Mutations in a nanobody designed against a DUF721 domain-containing protein

The target is a DUF721 domain-containing protein from a Patescibacteria bacterium.

Target sequence, possibly a single domain of the protein: MFEPISRIISKRADRFSFKREILAVEVCQIWPKIIARLFNKETVDYTKALSFRDGVLIVRVQSPALMQEFQIENENIIASLNREARKNIIQKIIYKM

Starting nanobody, numbered sequentially rather than by an antibody scheme: QVQLQESGGGLVQAGDSLRLSCTTSGSTDSINSLGWFRQAPGEEREFGASIFSTGSTYYADSVKGRFTISRDNAKNTVYLQMNSLKAEDTAVYYCAASERLRATSLGEFGYWGQGTQVTVSS

In silico complex, binder last:
């Protein structure tokens, strides 16, 4: 008995969708751990990871001074996030107020 | 873990210069700050200087202008160049490392070397 090709393609699409959702949750959960490690626990309270998709992490930052610091340290922050995730999946961070 | 080994200490005269070295080994990928501290007999361990992964530096007021921290990533080595040494610079000098991006205080450093003695005679 053979599965139709459309059903096989649909099962693979569902797995990619679940994997994408799991990845987004995982990355957004890693953010506060890394910020506490690189800066401190108080700094975490001024930030929130909003979404992750297609290599892009969007983060709200409630301080213009902190936003400037994150821009300066951006490569170190990305590297630390990827190291924690054990995957090289975060390519870019967009900081929003 | 991270291991640190200082070298270059010794006996010098006031006004002399001395360069300390600290080699780092182990799991160093997560280290973002390296620093030098010192401890004179009977005193608390005191911050001297930090160098960050961005290359920027920070100095305690007591050594600013006289001491220079630098690093050679190819050799996994951080240096402290100490110029115009004074008797009050006599201390055990400790190399330290931190995962923090801009560590400048004692409590922010989690990895320490064994120390190297610097003695400045008049």
């Amino acid at each position: 008995m053979f599965e139709p090709i459309s059903r096989i393609i649909s099962k693979r699409a569902d797995r990619f969708s679940f994997k994408r959702e799991i990845l987004a949750v995982e990355v957004c959960q890693i953010w506060p751990k890394i910020i506490a490690r690189l800066f401190n626990k108080e700094t975490v309270d001024y930030t929130k990871a909003l979404s992750f998709r297609d290599g892009v992490l969007i983060v709200r930052v409630q301080s213009p001074a902190l936003m400037q610091e994150f821009q300066i340290e951006n490569e170190n922050i990305i590297a630390s996030l990827n190291r924690e995730a054990r995957k090289n999946i975060i390519q870019k961070i967009i900081y929003k107020m | 873990q991270v291991q640190l080994q200082e070298s270059g200490g010794g006996l010098v005269q006031a006004g002399d210069s001395l360069r300390l070295s600290c080699t780092t080994s182990g799991s160093t990928d997560s280290i973002n700050s390296l620093g030098w501290f010192r401890q004179a007999p009977g005193e608390e361990r005191e911050f001297g200087a930090s160098i960050f992964s961005t290359g920027s530096t920070y100095y305690a007021d007591s050594v600013k202008g006289r001491f220079t921290i630098s690093r050679d990533n190819a050799k996994n080595t951080v240096y402290l160049q100490m110029n115009s040494l004074k008797a009050e610079d006599t201390a055990v000098y400790y190399c330290a490392a931190s995962e923090r991006l801009r560590a400048t205080s004692l409590g922010e450093f989690g990895y320490w070397g064994q120390g190297t003695q610097v003695t400045v005679s008049s």

All structures and binding outcomes here are computational predictions, and none comes from an experiment.

Trial 1 puts D29W in CDR1 and R100Q in CDR3, and with them the binder likely ranks below the starting design. At the start, the backbone of binder D29 hydrogen bonds to target R83, and binder R100 hydrogen bonds to the backbone of target F39. The variant cannot be placed reliably on the target, so it is unclear which mutation does the damage. Neither is kept.

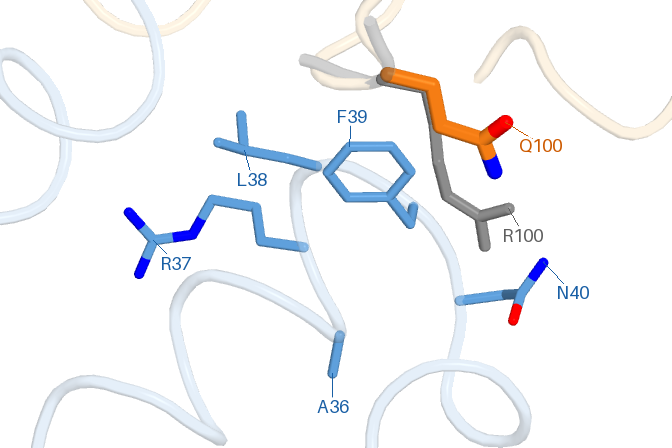
R100Q beside target A36 to N40, with the old side chain in gray, the new one in orange and target residues in blue. Here and below, any dashes link polar atoms that lie close in one sampled model; only those that persist from model to model count as bonds in the text.

If R100K and R102Q are made, as in trial 2, binding is predicted to be poorer. Binder R100 bonds to the target F39 backbone and binder R102 grazes target E73, but the variant has no dependable pose. Lysine keeps the charge at position 100, so that charge alone is apparently not enough when both arginines are replaced. The starting design remains the running best.

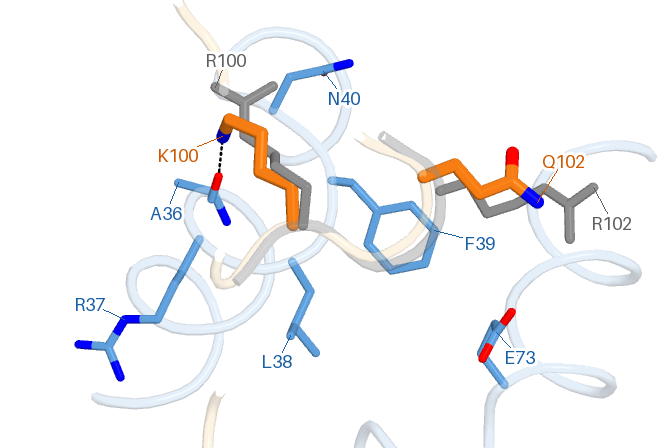
R100K and R102Q with target A36 to N40 and E73.

With S30K and T54H in trial 3, the modelled association with the target seems to improve. Binder S30 only brushes target R83, whereas K30 rests against it. In CDR2, T54 makes glancing contact with target E73 and N76, and H54 forms a hydrogen bond to E73. The longer side chains plausibly span gaps that serine and threonine leave open, although either could account for the gain. Both are carried forward.

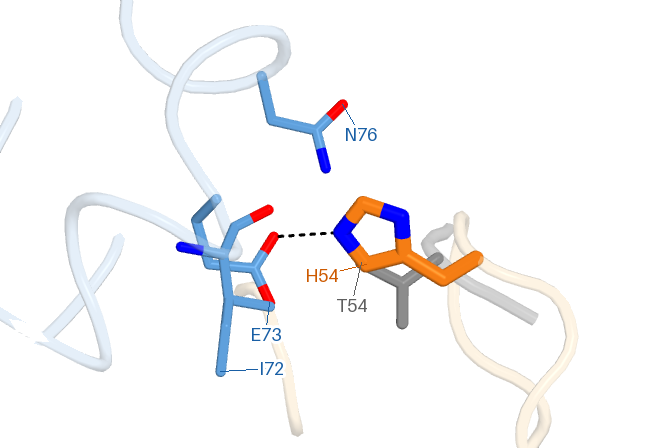
T54H with target I72, E73 and N76.

Trial 4 pairs S53N with R100N, which is predicted to benefit binding relative to the running best. Binder N100 keeps the hydrogen bond to the target F39 backbone, without arginine's packing against that residue. N53 gives up serine's hydrogen bond to target N76, while binder N32 gains one and binder L101 loses its packing there. These exchanges do not clearly explain the improvement. Both mutations join the running best.

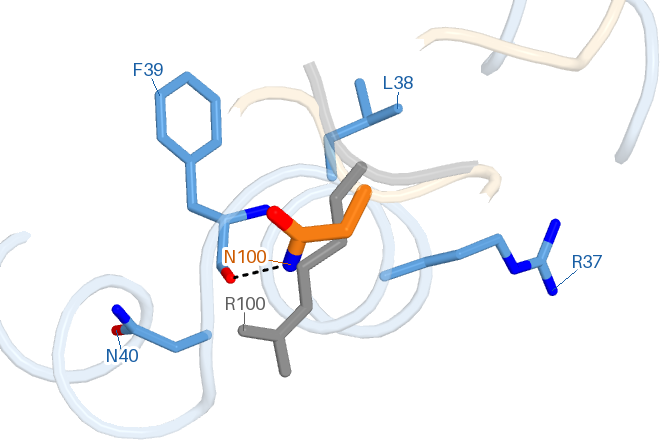
R100N with target R37, L38, F39 and N40.

In trial 5, the predicted grip of the K30M and N100D variant loosens greatly. In the running best, K30 lies against target R83 and N100 bonds to the target F39 backbone, but the variant finds no convincing placement. Methionine removes a positive charge, and aspartate replaces an amide with a carboxylate that cannot donate a hydrogen bond. Either could matter, and both are dropped.

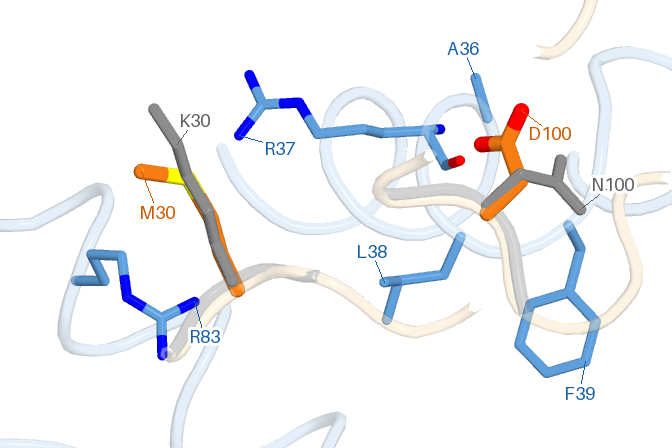
N100D and K30M, laid onto the earlier design's pose, with target A36 to F39 and R83.

With D29T and L101R in trial 6, the binder likely ranks far below the running best. Binder D29 by now only skims target R83. Binder L101, however, nestles against target L38, F39 and E73 and shares a backbone hydrogen bond with L38. The variant's binding mode is uncertain. Forcing a charge against leucine and phenylalanine is a plausible cause, though L101R is not tested alone. The pair is discarded.

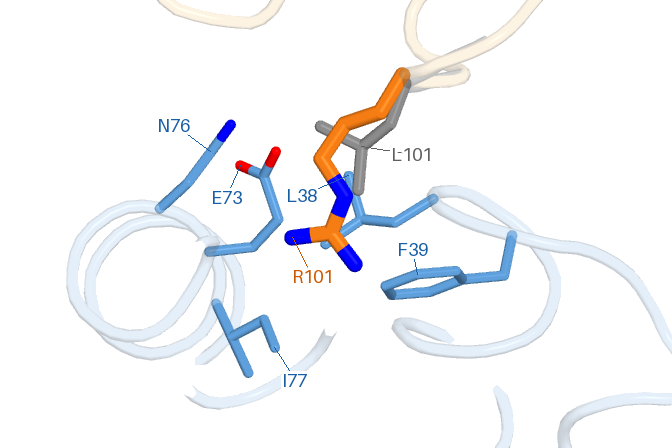
L101R, laid onto the earlier design's pose, with target L38, F39, E73, N76 and I77.

If K30G and N100K are made, as in trial 7, binding is expected to be poorer. Binder G30 retains little of lysine's contact with target R83. K100 hydrogen bonds to the backbone of target A36 and R37 as well as F39, and binder D29 and L101 settle against target R83 and N76, respectively. However, binder N32 loses its bond to target N76, and binder E99 its salt bridge to target R37. The new contacts apparently do not repay the losses, and the running best stands.

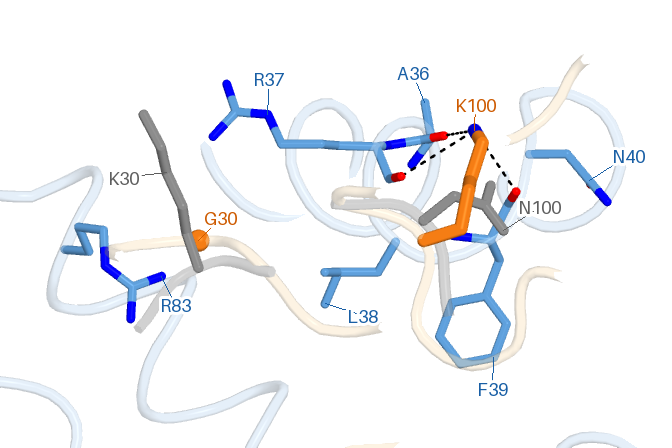
N100K and K30G with target A36 to N40 and R83.

With N32L and L101V in trial 8, the computed association seems to hold. Binder L32 leans on target N76 in place of hydrogen bonding to it. V101 keeps leucine's backbone bond to target L38 and its contacts with L38, F39 and E73. This suggests that position 101 tolerates a smaller hydrophobic residue and that the N32 bond is replaceable. With no clear gain, neither mutation is adopted.

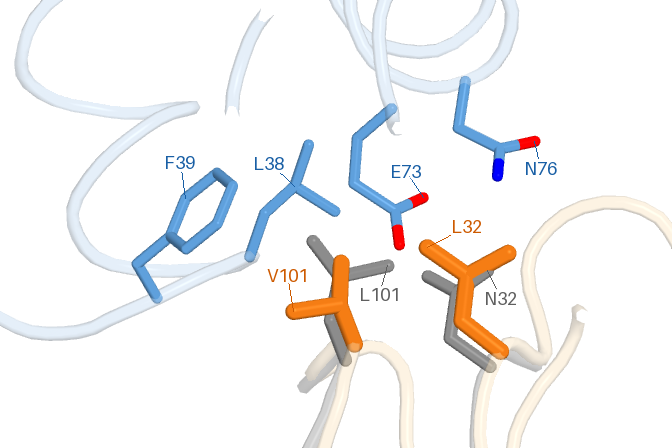
L101V and N32L with target L38, F39, E73 and N76.

Trial 9 combines D29E and N100V, which is predicted to be highly detrimental to binding. Binder D29 has only marginal contact with target R83, and glutamate preserves its charge. Valine is the more drastic substitution, since its branched side chain offers no polar group where N100 bonds to the target F39 backbone. Without a trustworthy pose for the variant, that explanation is tentative. The running best is unchanged.

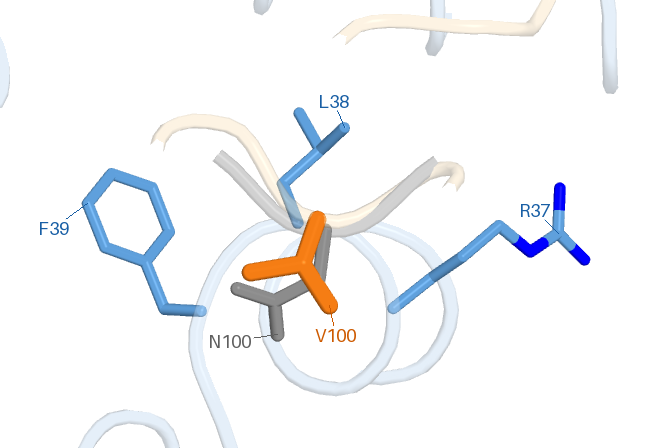
N100V with target R37, L38 and F39.

In trial 10, the modelled grip of the D29T and N100D variant loosens sharply. No reliable structure shows what becomes of binder D29's light touch on target R83 or N100's bond to the target F39 backbone. Each mutation has already appeared in another pair that fares badly. The repeat fits the idea that a carboxylate is unwelcome at position 100, but it does not clear D29T. Neither is retained.

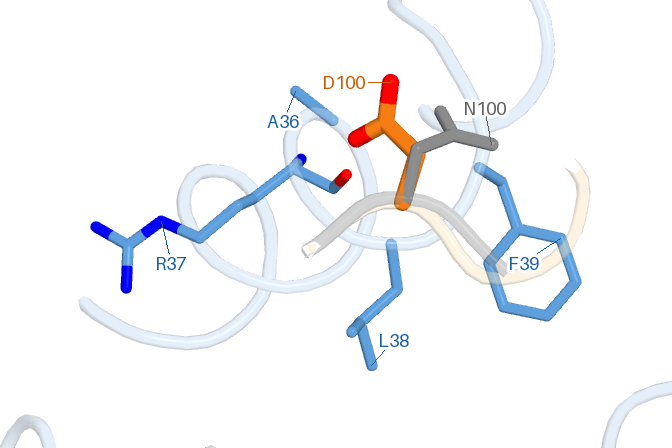
N100D, laid onto the earlier design's pose, with target A36 to F39.

With N100G and R102K in trial 11, the binder likely ranks below the running best. Binder G100 loses the hydrogen bond to the target F39 backbone and merely brushes target R37 and L38. K102 makes no lasting contact, where R102 just reaches target E73. The missing bond, perhaps together with glycine's added flexibility, may leave CDR3 less well anchored. Both mutations are set aside.

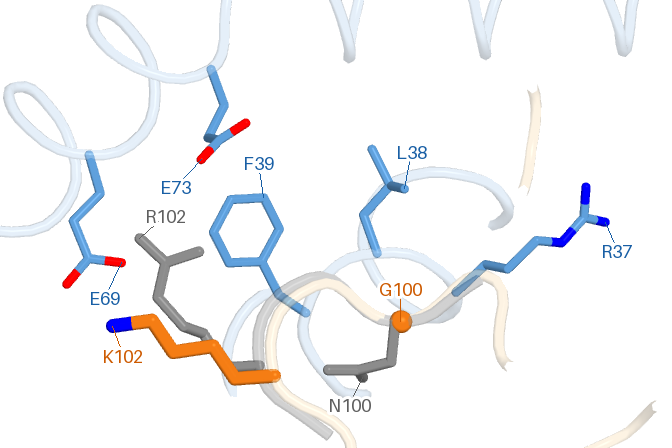
N100G and R102K with target R37, L38, F39, E69 and E73.

If S56R and L101F are made, as in trial 12, binding is predicted to be far better. Binder S56 has no persistent partner, while R56 forms a salt bridge with target E69. F101 preserves the backbone bond to target L38 and the packing against L38, F39 and E73, and its larger ring also reaches target N76 and I77. Elsewhere, binder N53 gains a hydrogen bond to target E73, and binder H54 and N100 come to rest on target I72 and L38, respectively, although binder N32 loses its bond to target N76. Fuller packing and a complementary charge may both contribute, and the two mutations are carried forward together.

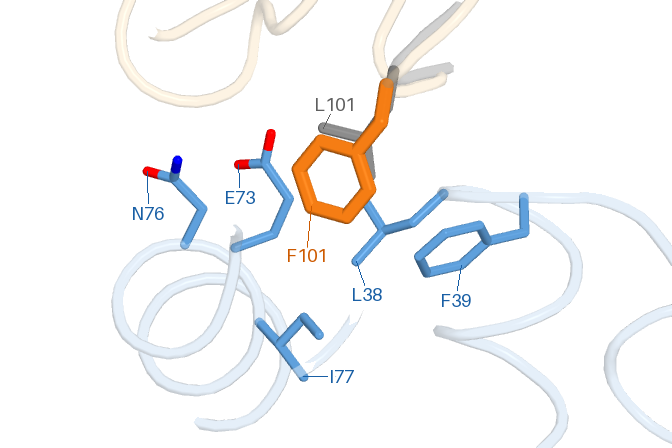
L101F with target L38, F39, E73, N76 and I77.

Trial 13 introduces N32D and N100S, which are expected to be strongly detrimental to binding relative to the new running best. Binder N32 sits at the fringe of target L38 and N76, while N100 lies against L38 and bonds to the target F39 backbone. The variant has no well-defined pose. Serine may be too short to stand in for asparagine, or D32 may bring an unpaired charge to the interface. Neither is kept.

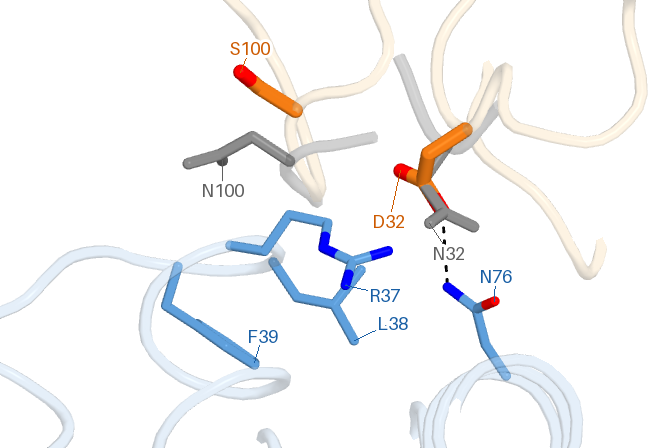
N100S and N32D with target R37, L38, F39 and N76.

In trial 14, the computed grip of the H54A and R102S variant loosens greatly. In the running best, H54 presses against target I72 and hydrogen bonds to its backbone, and R102 now forms salt bridges with target E69 and E73. The variant's placement is unresolved, but alanine and serine lack the reach and chemistry for those roles. At least one of the original side chains probably matters a good deal, and both stay.

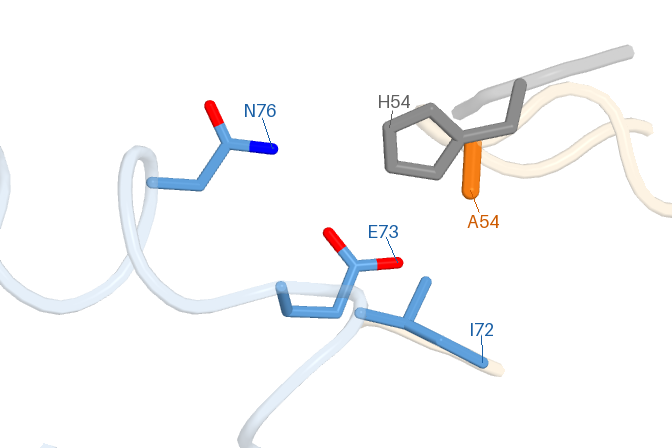
H54A with target I72, E73 and N76.

With N53H and R56E in trial 15, the binder likely ranks below the running best. Binder H53 keeps the hydrogen bond to target E73, but E56 loses the salt bridge to target E69 and finds no stable substitute. Binder R102 also lets go of E69 and H54 loses its packing against target I72, while binder N32 regains its bond to target N76. Reversing a charge beside an acidic patch seems the likelier cause. The pair is dropped.

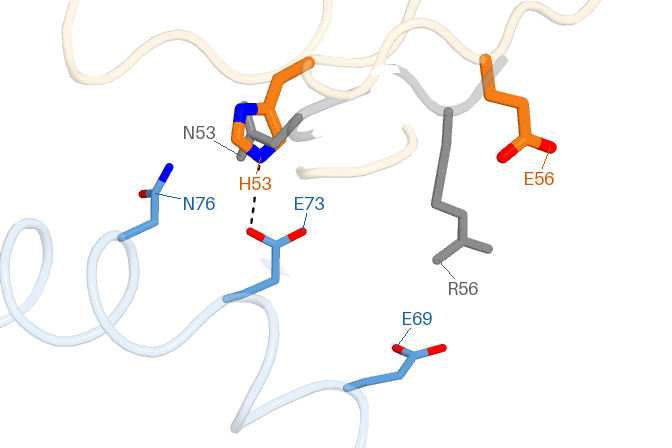
N53H and R56E with target E69, E73 and N76.

If N53Y and E99D are made, as in trial 16, binding is expected to be far poorer. Binder N53 hydrogen bonds to target E73, and binder E99 lies along target R37 and forms a salt bridge with it. The variant yields no credible complex to inspect. Tyrosine could be too bulky at position 53, or aspartate too short at 99. The running best stands.

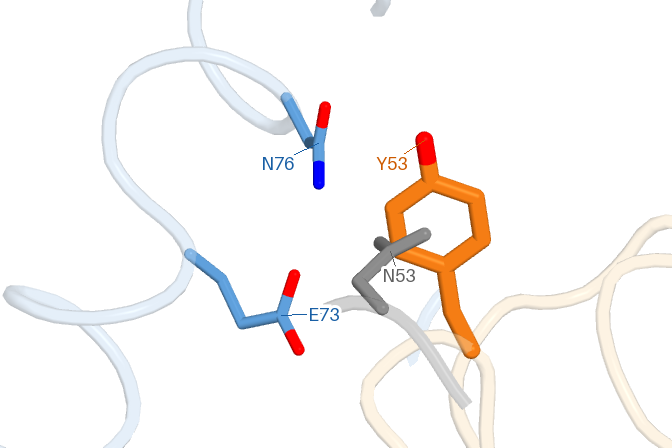
N53Y with target E73 and N76.

With D29G and E99R in trial 17, the predicted association seems to deteriorate severely. In the running best, D29 forms a salt bridge with target R83, which G29 hardly contacts. Binder R99 still lies against target R37, but puts like charges together where E99 makes a salt bridge. Binder N100 also loses its packing against target L38. Removing the acidic partners of both target arginines probably explains the result, and neither mutation is kept.

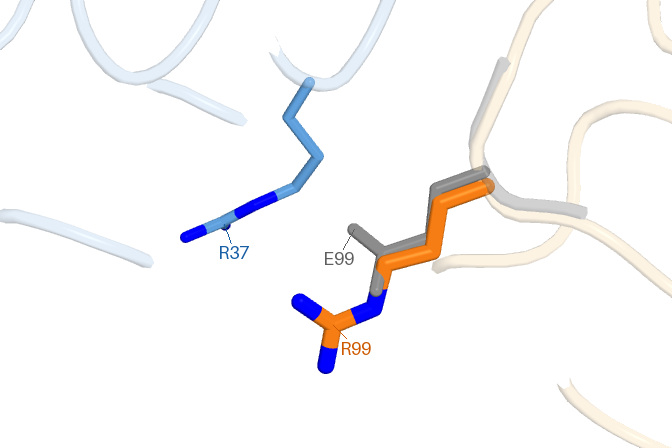
E99R with target R37.

The best design overall comes from trial 12. It carries S30K, S53N, T54H, S56R, R100N and L101F, has a confidently modelled interface, and is predicted to bind far better than the starting nanobody.

Final sequence: QVQLQESGGGLVQAGDSLRLSCTTSGSTDKINSLGWFRQAPGEEREFGASIFNHGRTYYADSVKGRFTISRDNAKNTVYLQMNSLKAEDTAVYYCAASENFRATSLGEFGYWGQGTQVTVSS

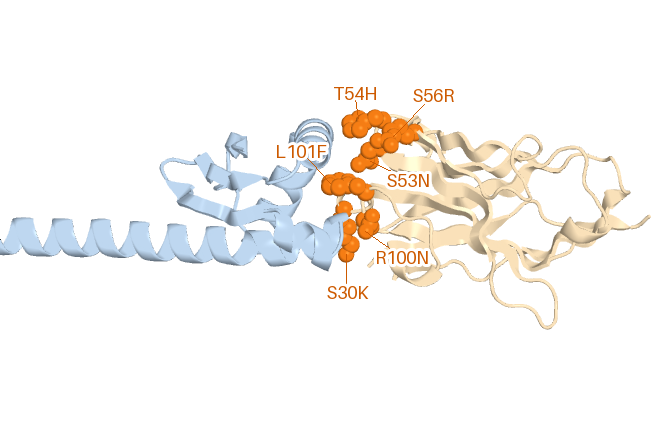
The whole final complex, with the target in pale blue, the binder in pale orange and side chains that differ from the start as orange spheres.

The predictions favor a binder that meets this helical site with a hydrophobic anchor surrounded by complementary charges. Binder position 101 is the anchor, bonding through its backbone to target L38. Leucine and valine both appear workable there, but the best design uses phenylalanine, which covers target L38, F39, E73, N76 and I77. Next to it, asparagine is favored at 100, where it rests on target L38 and bonds to the F39 backbone. Every variant that replaces N100 fares worse, though always alongside a second mutation.

Around the anchor, the predictions favor arginines at binder 56 and 102 facing the acidic patch of target E69 and E73. Binder N53 supplies a hydrogen bond to target E73, and H54 offers a ring that both packs and bonds at target I72. Acidic residues at binder 29 and 99 pair with target R83 and R37, respectively, and the long side chain of binder K30 adds packing at R83.

As far as paired mutations can show, the things to avoid are arginine at binder 101 or 99, an acid at 56 or 100, a ring as large as tyrosine's at 53, and shortened side chains at 54, 99 or 102.